Side-chain swaps in a minibinder against the exodeoxyribonuclease 7 small subunit

A phenylalanine at the very tip of a proline-rich tail marked the site on this target, the exodeoxyribonuclease 7 small subunit from a Candidatus Uhrbacteria bacterium. The rest of the site was mostly helical, with many nonpolar side chains. All structures and binding effects described here were predicted by computation, and none was measured at the bench.

Target sequence: MTKRKTTFAEAFGELEAIARWFERDAVDIEEGLEKFERGMALAKELRQRLTDAEVRIQKIEERFAPPESPDRADCDPTTTEPPSF

Starting binder sequence: DLERELRRLERRQERLEERFYRRLEALNRKHERVDRALERLSESDPRYRYIYMYYSLAFFIEAISLRYEYLEMRILYIGLLALIRIAIEAED

Modelled complex:
Amino acid sequence: MTKRKTTFAEAFGELEAIARWFERDAVDIEEGLEKFERGMALAKELRQRLTDAEVRIQKIEERFAPPESPDRADCDPTTTEPPSF
Amino acid sequence: DLERELRRLERRQERLEERFYRRLEALNRKHERVDRALERLSESDPRYRYIYMYYSLAFFIEAISLRYEYLEMRILYIGLLALIRIAIEAED
């Protein structure tokens, strides 16, 4: 059995497929709960990957950004108020 | 010249960032309103529980997509910024 990390695109595609499943007539509430739990786990994983990417991008951006004005708001990419979800 | 190009990129990035945060804030406010309403309805009628699950997933998809789109724009900005900075250093 191969163990490999699901790509962002694969995880996002699965999340979209789960949402499309809910757009059809529901078959069973217990199956719906299983799908919802999987969707929540995927969303959590994807959010963490986005946060990690944002930190990396900020570090790279700092190497190439022009000098900032002293009056510019201080933003830490790891502690910037993230989108509420 | 290259200095004007750098200022142009900076202004463009600032506008994109402001638009992104406005869109995300609006999305979050809509979600909070709908989430509260659906939560109340699902407590009194189990049929709304299914709709609540769907809406929650749809919101997460939209928020993730918006954040990803903005990250792509930041990567492009960094690439262009790097090229301009290297060109400016080469002129000196």

The binder had 92 residues in two helices. Its second helix ran along the target from around target F22 to target F64, while the first met the tail. Each mutant was made from, and compared with, the baseline, meaning the best design up to that point. Swaps always refer to the binder, and target residues are identified as such.

(1) The first mutant was E5R+Y50R+F60I. E5, in the first helix, had no steady partner. In the second helix, Y50 lay against target W21, F22 and A26, and F60 against target M40, A43 and F85. Predicted binding was greatly reduced. No reliable bound structure emerged, and the loss could not be assigned to any one swap.

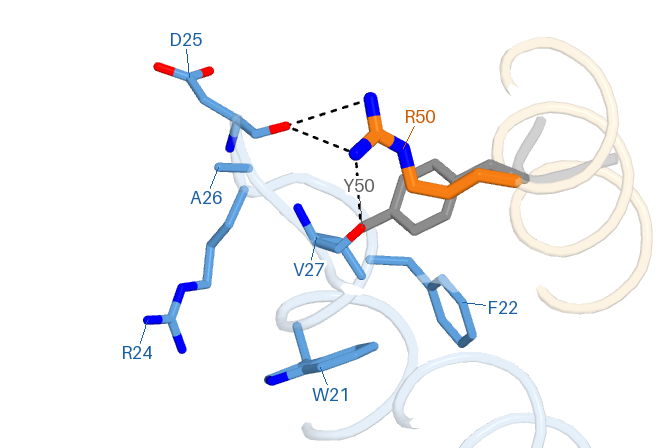
Y50R near target W21, F22 and A26, with the old side chain in gray, the new one in orange and target residues in blue. Each close-up shows one of several predicted models, with close polar atoms joined by dashes; some don't hold up in repeat predictions, and the text doesn't count them.

(2) I78T changed a residue late in the second helix that rested on target I60 and E61. The swap was predicted to diminish binding sharply, and the complex could not be modelled with confidence. Threonine is branched like isoleucine but smaller and polar, so it probably offered less to the nonpolar side chain of target I60.

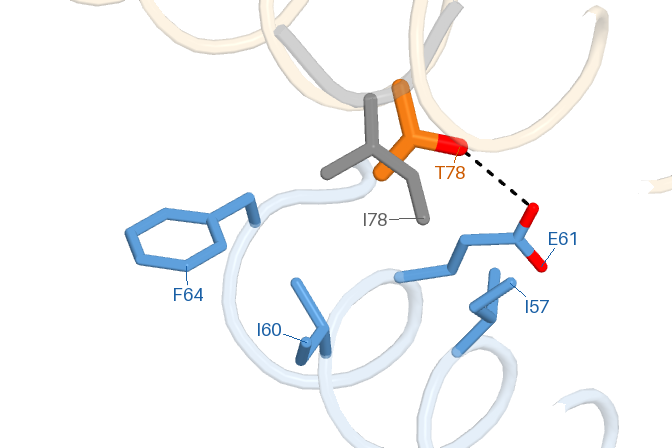
I78T with target I57, I60, E61 and F64.

(3) In L57F+Y77H+A82I, the original L57 sat among target F22, F36 and G39, Y77 only grazed target E61, and A82 touched target F64. This mutant was a far poorer predicted binder, with no dependable placement. Larger side chains at 57 or 82 may have crowded the interface, but neither was tested alone.

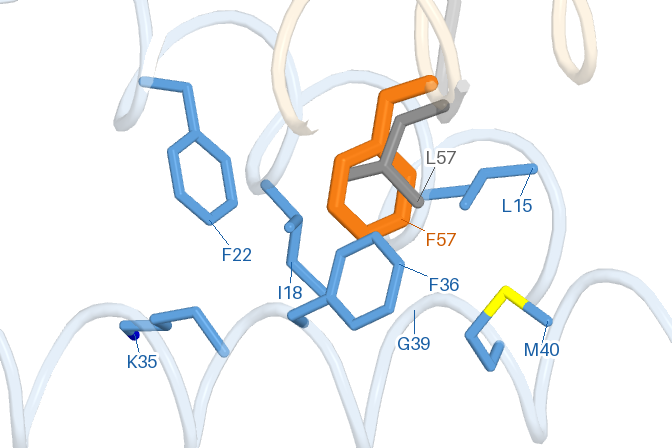
L57F among target residues including F22, F36 and G39.

(4) N28V+M53Y+F59V involved both helices. N28 hydrogen-bonded to S84 in the target's tail, M53 contacted target F22, L33 and F36, and F59 had no lasting contact. Predicted binding was heavily reduced, leaving the binder's position uncertain. Valine cannot form the side-chain hydrogen bond of asparagine, and a rigid tyrosine may fit less readily between target rings than flexible methionine. Either could have contributed.

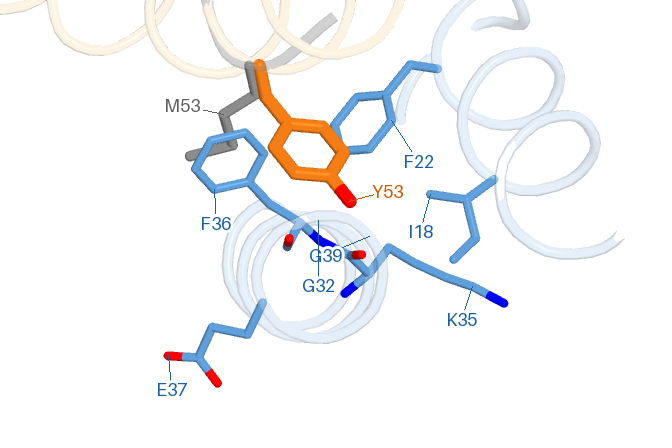
M53Y, laid onto the earlier design's pose, near target F22 and F36.

(5) L57M+F60L+R85Y replaced the leucine beside target F22, F36 and G39, the phenylalanine beside target M40, A43 and F85, and an arginine that touched target P66 and hydrogen-bonded to the backbone of target F64. The combination was predicted to diminish binding severely, and no trustworthy complex was obtained. The first two swaps kept nonpolar character but changed shape, while the third removed a charged hydrogen-bond donor. Their effects could not be separated.

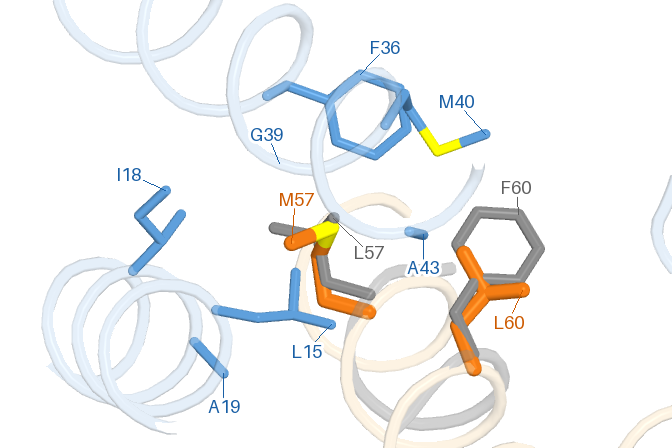
L57M and F60L with target residues including F36, G39, M40 and A43.

(6) Y68A cut back a tyrosine in the middle of the second helix that leaned on target F8 and L50. The result was a much poorer predicted binder without a well-defined bound position. A methyl group presumably could not span the space that the ring had filled against these nonpolar residues.

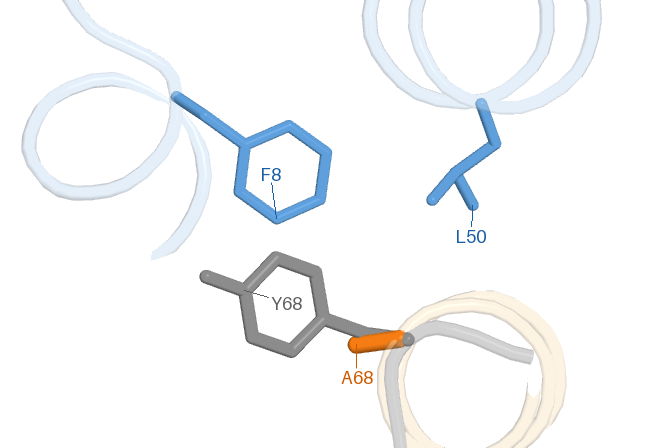
Y68A, laid onto the earlier design's pose, with target F8 and L50.

(7) The next mutant was L6I+R67K+Y68W. L6 made no regular contact, and Y68 met target F8 and L50. R67 lay along target L50, hydrogen-bonded to target T51 and formed a salt bridge with target E54. Predicted binding was reduced. W68 kept the tyrosine's partners, and K67 retained L50 and the salt bridge but exchanged the bond to T51 for one to the backbone of target P83. Binder R74 also lost its hydrogen bond to target Q58. Lysine may be less able than arginine to serve T51 and E54 together, although the bulkier tryptophan could also have been responsible.

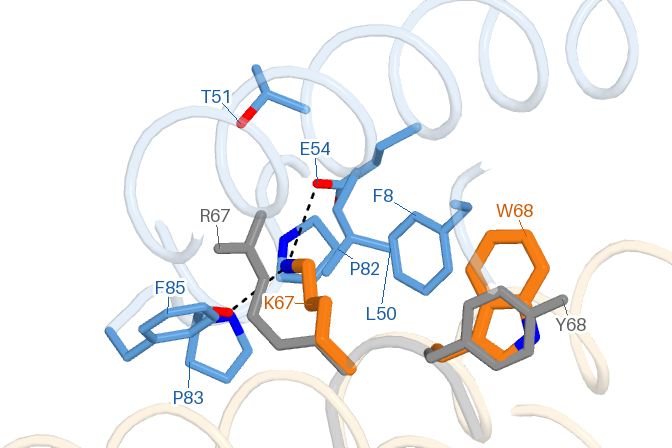
R67K and Y68W with target residues including F8, L50, T51, E54 and P83.

(8) L24K+M53A+I78M altered three nonpolar residues: L24 against target P83, M53 against target F22, L33 and F36, and I78 against target I60 and E61. Predicted binding was reduced by a wide margin, and the modelled arrangement was unreliable. Shortening M53 plausibly left a gap beside the target's rings, though the new charge at 24 or the altered shape at 78 may have mattered too.

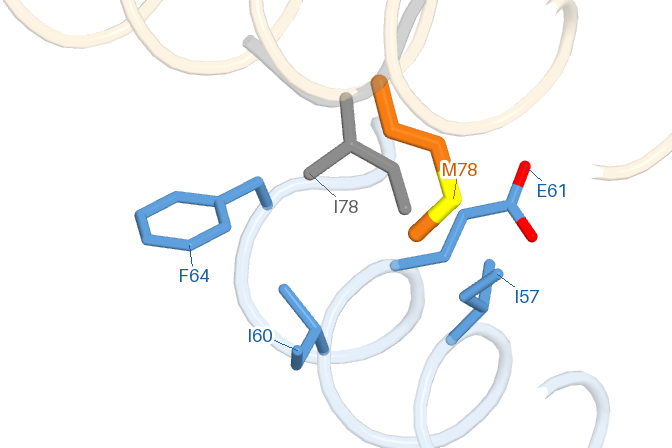
I78M, laid onto the earlier design's pose, with target I57, I60, E61 and F64.

(9) Y50R+F59L+F60I removed three aromatic rings. Y50 had touched target W21, F22 and A26, F59 had no consistent partner, and F60 had touched target M40, A43 and F85. Predicted binding was improved, and this mutant became the baseline. R50 lay against target F22 and V27 and hydrogen-bonded to the backbone of target R24 and D25, a loop whose carbonyl groups could suit arginine. Binder I60 kept only target M40, and L59 remained without a partner. No single swap could be credited. Mutant 1 had shared Y50R and F60I, so the opposite outcomes pointed to E5R, F59L or both, though contacts at those positions offered no explanation.

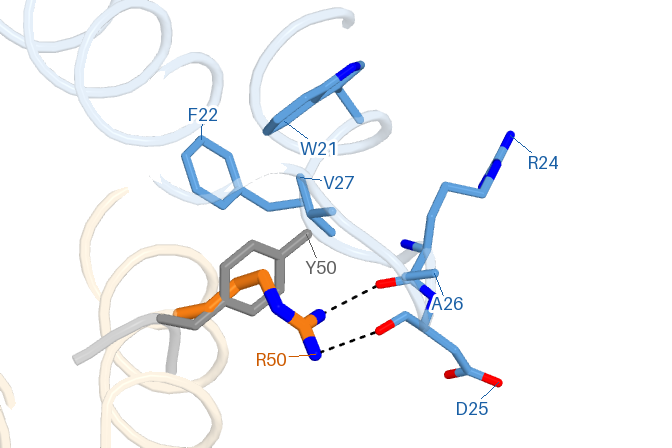
Y50R with target W21, F22, R24, D25, A26 and V27.

(10) E5R+Y54L+Y68A was made from this new baseline. E5 still had no steady partner, Y54 contacted target A19, F22 and E23 and hydrogen-bonded to E23, and Y68 contacted target F8 and L50. The swaps were predicted to diminish binding greatly, and no credible complex resulted. Losing both tyrosines was a plausible cause, particularly as Y68A alone had been damaging in mutant 6.

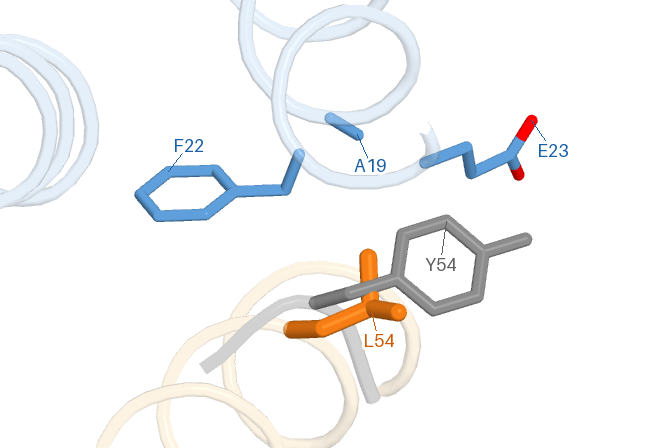
Y54L with target A19, F22 and E23.

(11) Y54L was then made alone, replacing the tyrosine that lay over target A19, F22 and E23 and hydrogen-bonded to E23. This was a far poorer predicted binder. Leucine still touched target F22 and E23, but the A19 contact and the hydrogen bond were gone. Nonpolar bulk was apparently insufficient here without the ring's reach and its hydroxyl.

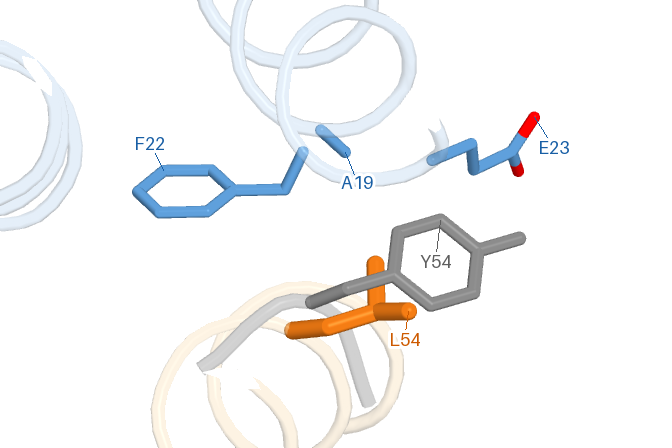
The single swap Y54L beside target A19, F22 and E23.

(12) M53F+R67Y+L71Y introduced three rings. M53 had contacted target F22 and F36, and L71 target L50, E54 and I57. R67 had touched target L50 and made polar bonds to target T51 and E54. Predicted binding was strongly reduced, with no convincing docked structure. Tyrosine could not preserve the salt bridge to target E54, and the added bulk at 53 and 71 may have compounded that loss.

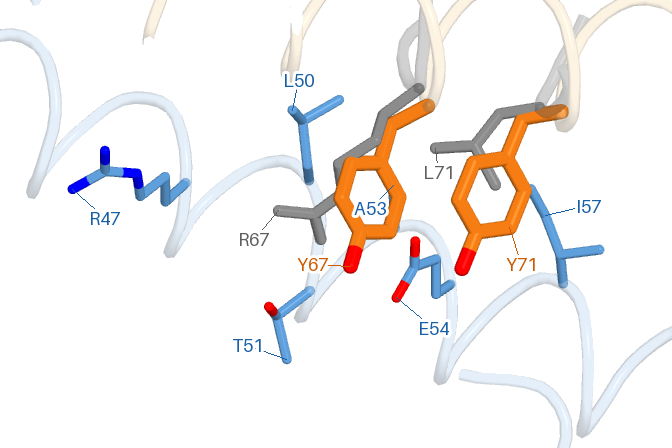
L71Y and R67Y, laid onto the earlier design's pose, near target L50, T51, E54 and I57.

(13) I78T was repeated in the current baseline, where I78 touched only target E61. Predicted binding was essentially unchanged, and the swap was not kept. T78 retained that contact, while binder R74 lost its hydrogen bond to target Q58. In contrast to mutant 2, the isoleucine had not been engaging target I60, so there may have been little nonpolar contact to lose.

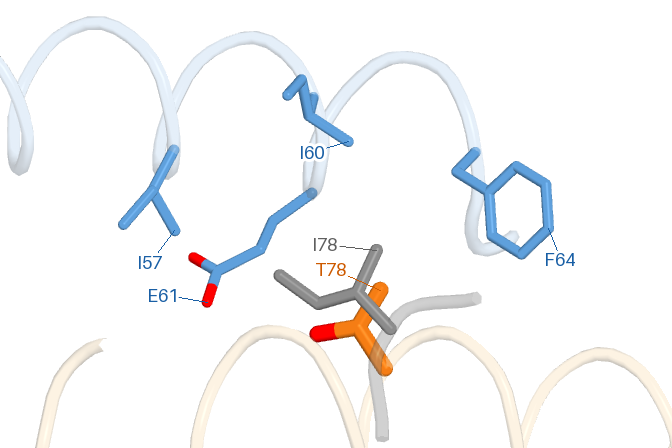
I78T near target I57, I60, E61 and F64.

(14) G79N replaced a glycine in the second helix that had no stable contact with the target. The swap was predicted to boost binding and was carried into the baseline. N79 found no steady partner either, but the neighbouring I78 now reached target I60 and F64. The benefit therefore seemed indirect. Glycine tends to loosen helices, and replacing it may have steadied this stretch and seated I78 more closely.

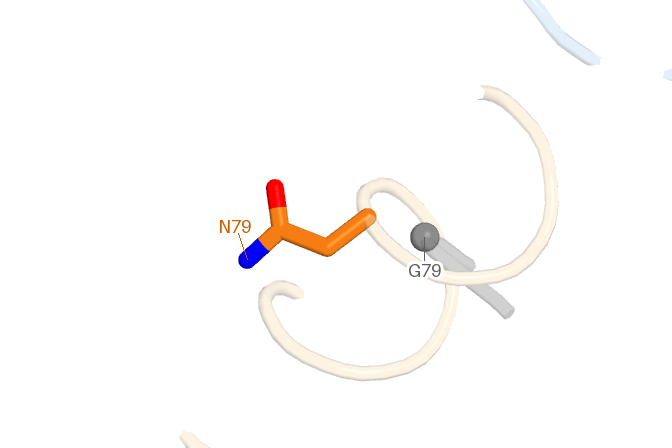
G79N, with no target residue close enough to be drawn.

(15) Y68A was revisited in the baseline carrying N79, where the tyrosine still met target F8 and L50. Predicted binding was reduced, though less drastically than in mutant 6. A68 lost target F8 and only brushed target L50. Elsewhere, binder Y21 gained a contact with target P77, and binder I60 with target F85, but these additions to the tail interface apparently did not make up for the missing ring.

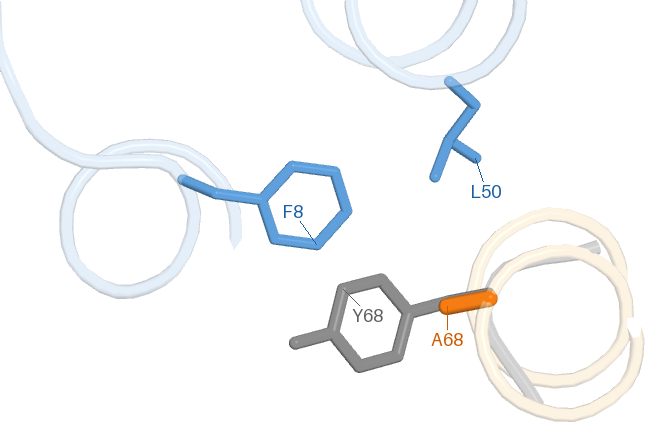
Y68A with target F8 and L50.

(16) I78T was also made in this baseline, with I78 now resting on target I60, E61 and F64. The mutant was a much poorer predicted binder and could not be placed reliably. Together with mutants 2 and 13, this suggested that threonine was costly when isoleucine engaged the target's nonpolar side chains, and tolerated when it did not.

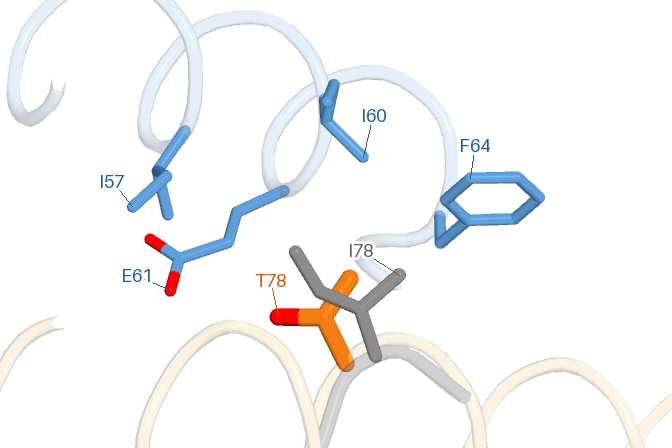
I78T in the binder carrying N79, with target I57, I60, E61 and F64.

The best design overall was mutant 14, which differed from the start by Y50R+F59L+F60I+G79N. It was a better predicted binder than the starting design, and its interface was modelled with confidence.

Final binder sequence: DLERELRRLERRQERLEERFYRRLEALNRKHERVDRALERLSESDPRYRRIYMYYSLALIIEAISLRYEYLEMRILYINLLALIRIAIEAED

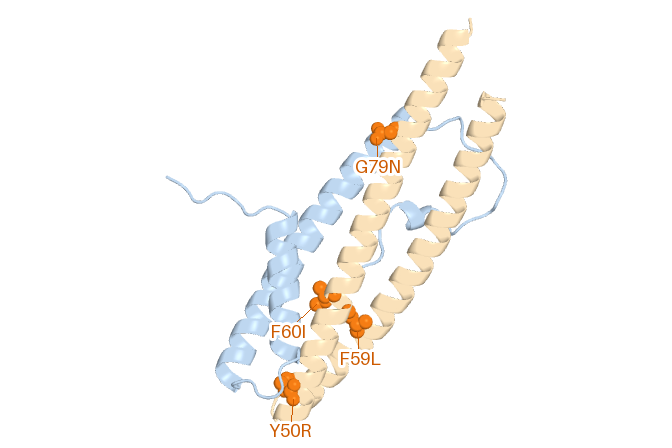
The whole final complex, with the target in pale blue, the binder in pale orange and side chains that differ from the start as orange spheres.

The predictions favored a long helix presenting a nonpolar stripe with polar anchors along its edge. Single swaps gave the clearest support to three positions: a tyrosine at 54 to cover target A19 and F22 and bond to E23, a large ring at 68 against target F8 and L50, and an isoleucine at 78 against target I60 and F64. They also favored asparagine over glycine at 79, just outside the interface.

The remaining preferences rested on combined swaps or on modelled contacts. Medium-sized nonpolar residues at 53, 57, 60, 61, 64 and 71 covered the surface that included target F12, F22, F36, M40 and I57. Arginines at 67 and 74 paired with target E54 and E61, and another at 85 bonded to the backbone of target F64. Arginine at 50, beside the target loop, was favored only together with L59 and I60. The changes to avoid, as far as the predictions showed, were trimming Y54 or Y68, making a well-seated I78 polar and, less certainly, replacing R67 or forcing rings into positions 53, 57 and 71.